# Fitting a minibinder to an Imm33-like domain

How do you hold on to a surface where aromatic rings lie among charged side chains and exposed backbone? The rings invite nonpolar cover, yet any polar group buried along with them needs a partner to replace the water it loses. That is the problem posed by our target, a bacterial Imm33-like domain-containing protein.

Here is the target: MDWNFVTQEQKAKCQALGSEFWPIELDQKIGISSNVKDGIVPINGLRHLPEADTTGWYIWAGEEMDTSDDFFLPLHVKHLGNWNSEVLKFLALPPGWRFLKAGDYEDVWFDGSLLT

And here is our starting minibinder, 83 residues long: RVDYEELKSLSLEELKSSLRELAREINEEAGERVLSPAPADDPEGLEQLRLSFSSIMQAAELQGAIERAGRKFASGLGWVDAQ

Every structure and every effect on binding that I describe is computed, with none measured at the bench. Each trial mutates the binder, starting from the best design so far, and is judged against that design.

## Trial 1

We begin with alanine in place of Leu51 and leucine in place of Ile56. The pair is predicted to be strongly deleterious. Leu51, on the binder's fourth helix, rests against the target's Pro42 and Glu63, and alanine gives up that packing. Position 56 only grazes target Arg98 either way. Binder Val34 also loses a backbone hydrogen bond to target Val108. We cannot apportion the blame, and we keep the starting design.

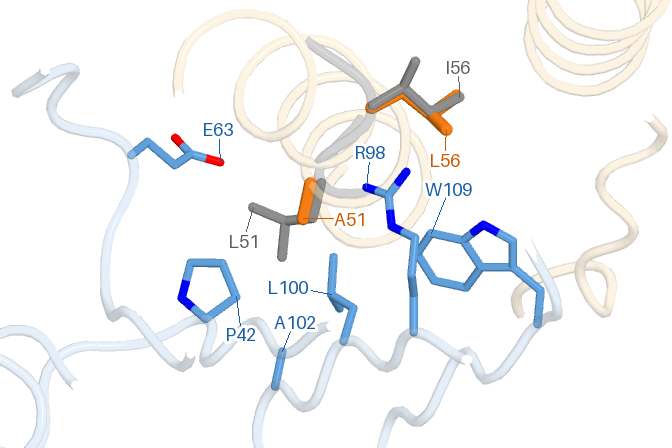
Alanine in place of Leu51 and leucine in place of Ile56, with old side chains gray, new ones orange, and target residues including Pro42, Glu63 and Arg98 blue. Here and below, any dashes link polar atoms that lie close in one sampled model; only those that persist from model to model count as bonds in the text.

## Trial 2

Next come lysine in place of Leu62 and serine in place of Val80. This is a far poorer predicted binder, and it cannot be placed reliably on the target. Leu62 normally nestles among the target's Trp60, Met65, Phe71 and Phe72, while Val80 makes only glancing contact. Burying a charge in that greasy patch is the likelier culprit.

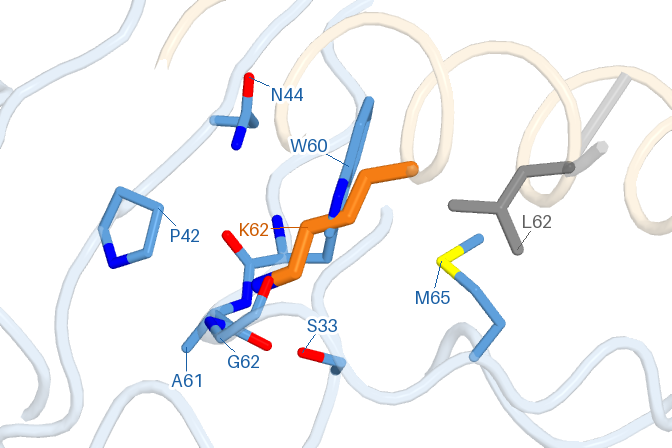
Lysine in place of Leu62, overlaid on the earlier pose near target Trp60 and Met65.

## Trial 3

With threonine in place of Ser17 and arginine in place of Lys72, the prediction is neutral. Position 17, on the second helix, has no lasting contact with the target. Arg72 adds a hydrogen bond to the backbone of target Asp69, with no evident reward, so neither mutation is kept.

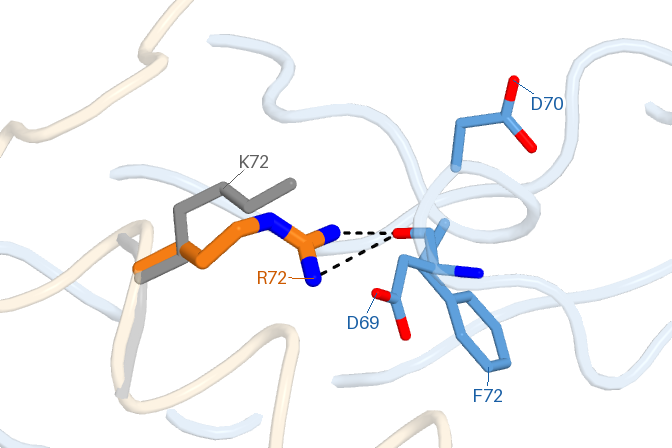
Arginine in place of Lys72, beside target Asp69, Asp70 and Phe72.

## Trial 4

Now take glutamine in place of Pro37 and alanine in place of Leu51. The modelled interaction gets stronger, and both mutations go forward. Gln37, on the third helix, donates a hydrogen bond to target Asp107, which proline cannot do. Ala51 settles against target Leu100, and binder Tyr4 takes up packing against target Glu63. Since alanine also appears in trial 1, the accompanying mutations seem to make the difference.

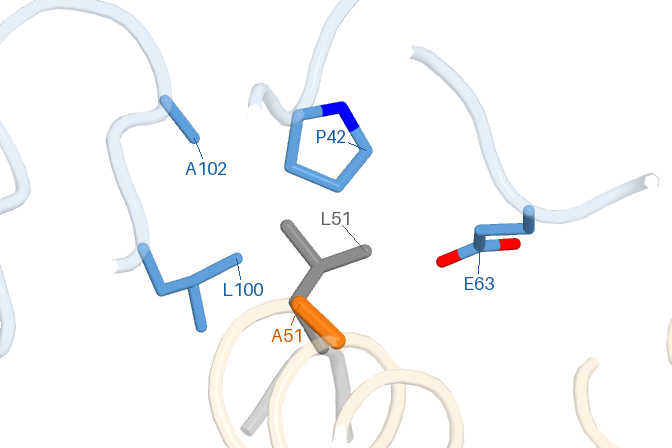
Alanine in place of Leu51, among target Pro42, Glu63, Leu100 and Ala102.

## Trial 5

Arginine in place of Gln37, together with alanine in place of Ile56, is expected to hurt. Arg37 forms a salt bridge with target Asp107, but binder Arg33 loses both its own bridge to that acid and its contact with target Trp109. The arginines may compete here, or trimming position 56 may loosen the binder itself.

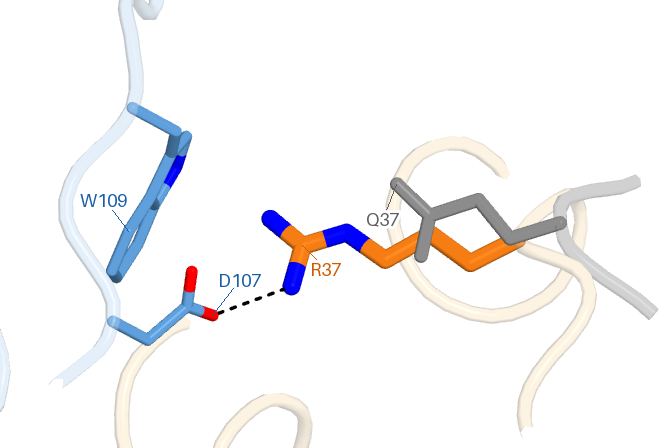
Arginine in place of Gln37 near target Asp107 and Trp109, with the old binder overlaid on the new pose.

## Trial 6

Valine in place of Gln58 and tyrosine in place of Leu62 give a much poorer predicted binder. Both still lie against the target's Trp60 and Met65. But valine cannot reproduce glutamine's hydrogen bonds to target Trp60 and the backbone of Gly62 and Glu63. Tyrosine gains one to the backbone of target Asp66, though its ring may fit less comfortably than leucine does.

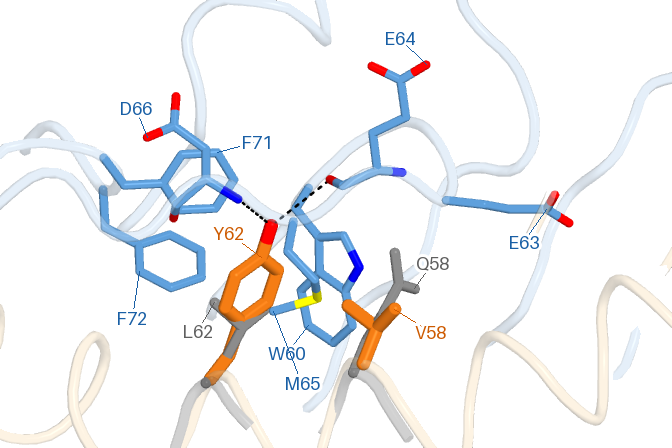
Tyrosine in place of Leu62 and valine in place of Gln58, near target Trp60, Met65 and Asp66.

## Trial 7

Here we have tyrosine in place of Arg33 and isoleucine in place of Ala65. The modelled interaction gets weaker. Tyrosine still touches target Trp109, but its link to target Asp107 is a hydrogen bond without the attraction of opposite charges. Isoleucine meets the same target residues as alanine, Thr67 and Phe72, so its bulk finds no new partner.

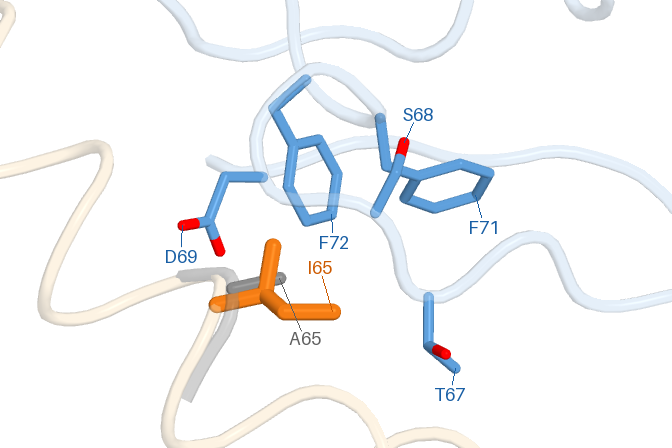
Isoleucine in place of Ala65, beside target Thr67 and Phe72.

## Trial 8

Lysine in place of Arg33 and arginine in place of Gln83 are predicted to be highly deleterious together. The contacts do not really explain why. Lysine preserves the salt bridge, and the binder's last residue gains hydrogen bonds to target Lys37, His79 and Trp83. Possible costs lie elsewhere: binder Glu29 approaches the like-charged target Asp111, and binder Tyr4 leaves target Glu63.

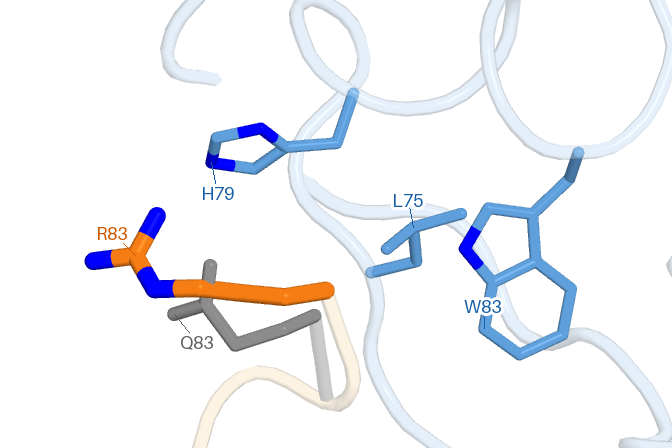
Arginine in place of Gln83, with target Leu75, His79 and Trp83.

## Trial 9

This time it is arginine in place of Gln37 and arginine in place of Glu47. Predicted binding is essentially unchanged, and neither is retained. Arg37 pairs with target Asp107 and hydrogen-bonds to target Tyr105, while Arg47 merely brushes target Glu63. Notice that binder Arg33 keeps its contacts, so Arg37 need not displace it.

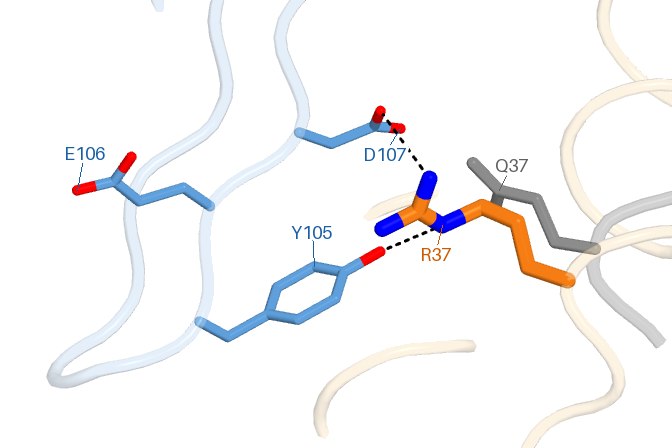
Arginine in place of Gln37, alongside target Tyr105, Glu106 and Asp107.

## Trial 10

Put lysine in place of Tyr4 and lysine in place of Ala51, and we expect a weaker binder. On the first helix, Lys4 hydrogen-bonds to the backbone of target Glu63 but loses tyrosine's contact with target Met65. Lys51 trades target Leu100 for Ala102, a nonpolar neighbor that probably offers little to a charge.

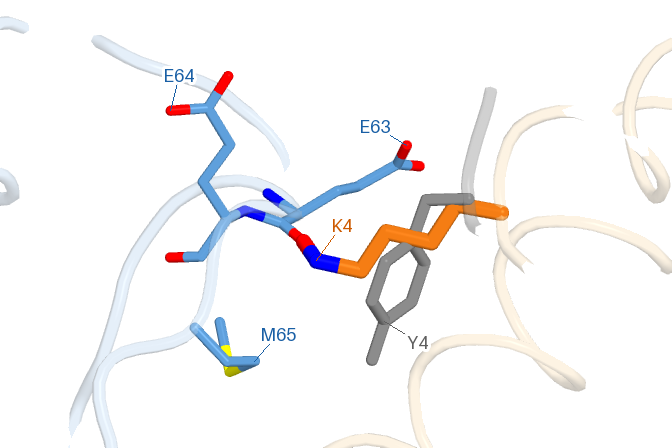
Lysine in place of Tyr4, near target Glu63, Glu64 and Met65.

## Trial 11

Valine in place of Tyr4, with leucine in place of Gly70, is expected to hurt badly. Valine scarcely reaches target Glu63 and misses Met65. On the fourth helix, the backbone hydrogen bond from position 70 to target Tyr58 disappears. Perhaps glycine permits a close approach that a side chain prevents.

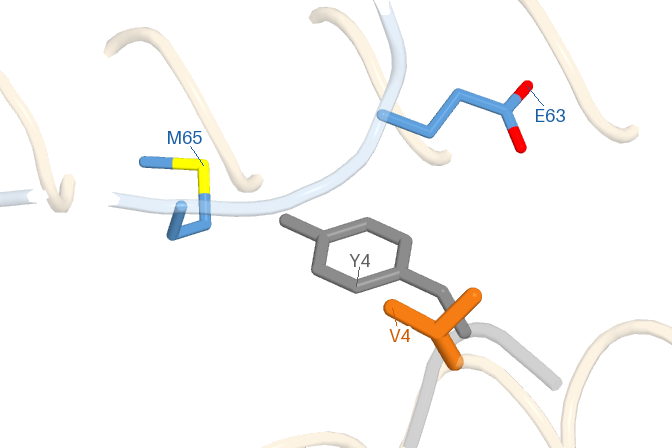
Valine in place of Tyr4, with target Glu63 and Met65.

## Trial 12

Consider glutamate in place of Arg33 and alanine in place of Gly70. The modelled interaction gets much weaker. Glu33 stays against target Trp109, but an acid cannot form the salt bridge to target Asp107. And even with just a methyl group added, position 70 loses its bond to target Tyr58. Either loss could matter.

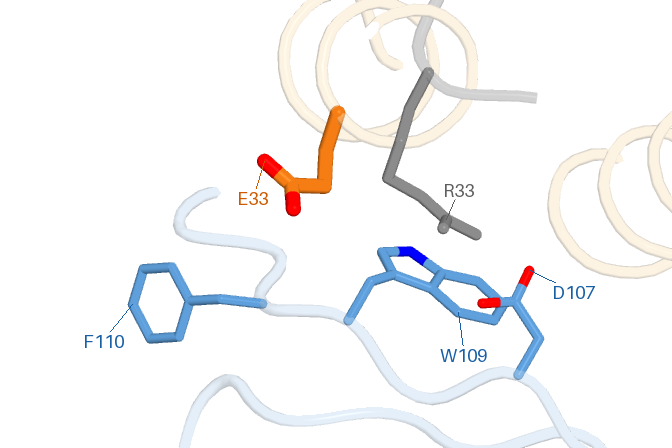
Glutamate in place of Arg33, near target Asp107, Trp109 and Phe110.

## Trial 13

Threonine in place of Ser9, with tyrosine in place of Phe53, is predicted to be beneficial, and this becomes the best design so far. Neither position, on the first and fourth helices respectively, holds a contact with the target before or after. The interface gives us no explanation, although an effect on the binder's own fold is conceivable.

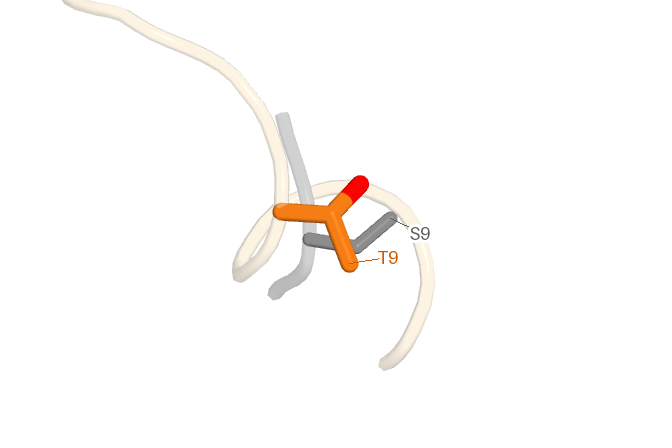
Threonine in place of Ser9, with no target residue near enough to show.

## Trial 14

Now we try lysine in place of Arg33 and phenylalanine in place of Gln48. The result is expected to be a far weaker binder. Phenylalanine spreads beyond target Tyr105 onto Leu100, Glu106 and Asp107, while Lys33 stays near Asp107 without a salt bridge. Covering an acid while removing its charged partner could be costly.

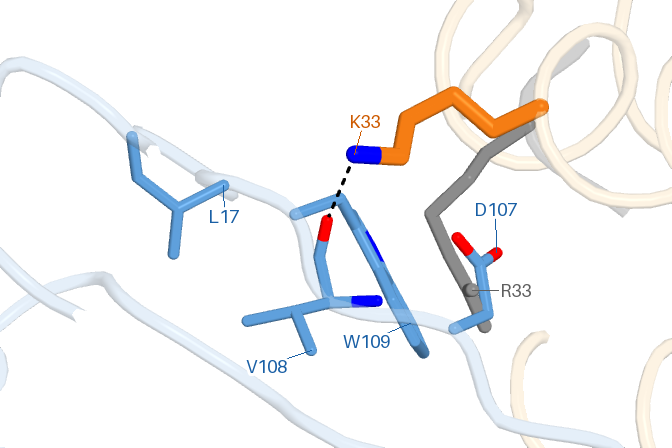
Lysine in place of Arg33 near target Asp107, Val108 and Trp109, with the old binder overlaid on the new pose.

## Trial 15

Methionine in place of Ser52 and tyrosine in place of Ala69 make a much poorer predicted binder. Methionine presses a nonpolar chain against target Asp107, which loses its hydrogen bond to binder Gln37. Tyr69 packs widely, including against target Gly31 and Phe72, but binder Phe73 shifts off those residues. The added bulk seems to displace existing contacts.

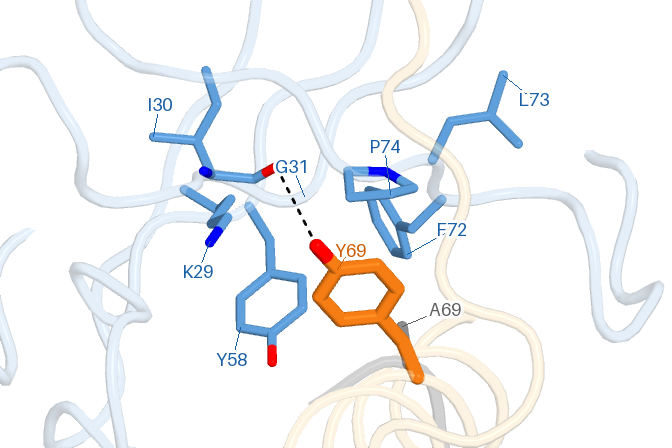
Tyrosine in place of Ala69, among target Gly31, Tyr58, Phe72 and Pro74.

## Trial 16

With glycine in place of Ser54 and glutamate in place of Ser55, the modelled interaction weakens sharply. Ser55 hydrogen-bonds to the target's Asn44 and Arg98. You might imagine glutamate pairing with that arginine, but neither new residue keeps hold of the target. Glutamate may be too long, and glycine may destabilize the helix.

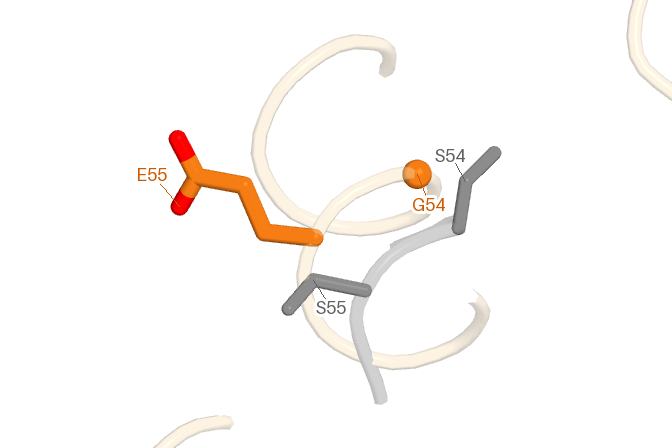
Glutamate in place of Ser55 and glycine in place of Ser54, with the old binder overlaid on the new pose and no target residue in range.

## Trial 17

Leucine in place of Ile56, paired with alanine in place of Gln58, is predicted to be deleterious. Like valine earlier, alanine keeps the packing against target Trp60 and Met65 but forfeits the hydrogen bonds, which suggests that glutamine's amide matters. Position 56 also loses its faint contact with target Arg98, so the cost may be shared.

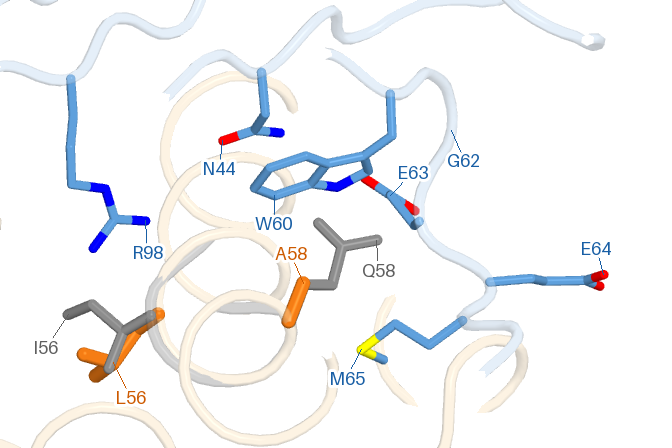
Alanine in place of Gln58 and leucine in place of Ile56, near target Trp60, Met65 and Arg98.

## Trial 18

Arginine in place of Glu47, with leucine in place of Ala51, is expected to help, and we keep both. Leucine reaches the target's Pro42 and Tyr105, where alanine meets only Leu100. Arg47 just skims target Ala102, although removing an acid near target Glu63 could be favorable. Since Arg47 also appears in the neutral trial 9, fuller packing is a tempting explanation, but neither mutation is tested alone.

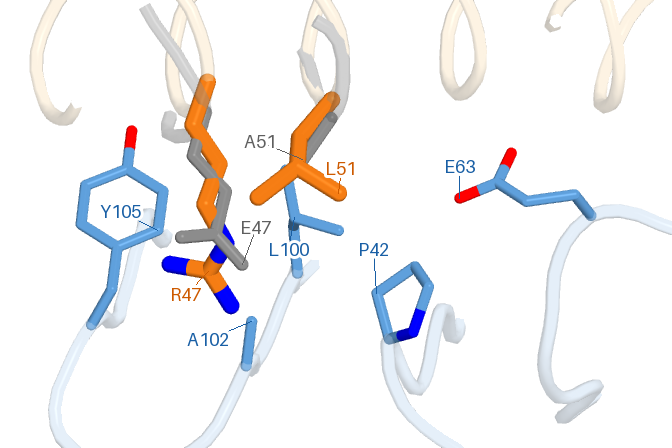
Leucine in place of Ala51 and arginine in place of Glu47, near target Pro42, Ala102 and Tyr105.

## What this target wants

The best design overall is this one: RVDYEELKTLSLEELKSSLRELAREINEEAGERVLSQAPADDPEGLRQLRLSYSSIMQAAELQGAIERAGRKFASGLGWVDAQ

It is a far better predicted binder than the start, with a confidently modelled interface. It carries Thr9, Gln37, Arg47 and Tyr53, and position 51 is leucine once more.

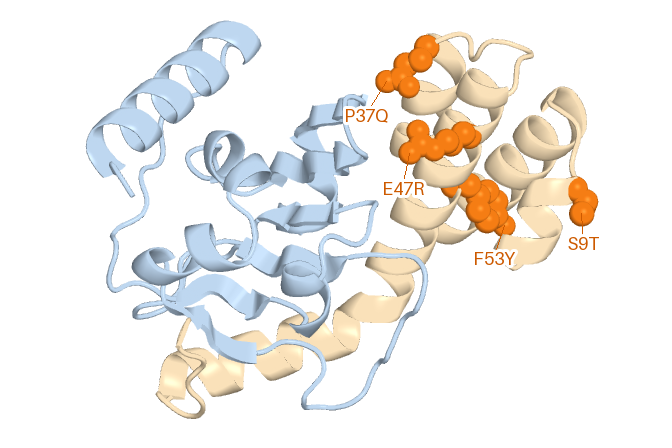
The final complex, with the target pale blue, the binder pale orange, and side chains that differ from the start as orange spheres.

Because the mutations come in pairs, our lessons about single positions are inferences. The binder's fourth helix carries most of the interface. The predictions favor a nonpolar Leu62 against the target's Trp60, Met65, Phe71 and Phe72. Binder Ile66 and Phe73 extend that packing around target Tyr58, though neither is ever varied. Position 51 accepts alanine or leucine, depending on its company.

Beside this packing, the predictions favor well-matched polar groups on the binder: a small hydroxyl at Ser55 for target Asn44 and Arg98, an amide at Gln58 for target Trp60 and the nearby backbone, and Arg33 for target Asp107 and Trp109. Every pair that replaces that arginine, even with lysine, is predicted to hurt.

They also favor leaving the binder's Tyr4, Ile56 and Gly70 alone, and keeping positions 52, 65 and 69 small. What they caution against is putting charge on nonpolar patches, stripping away hydrogen bonds, and adding bulk that wins new contacts at the expense of those already there.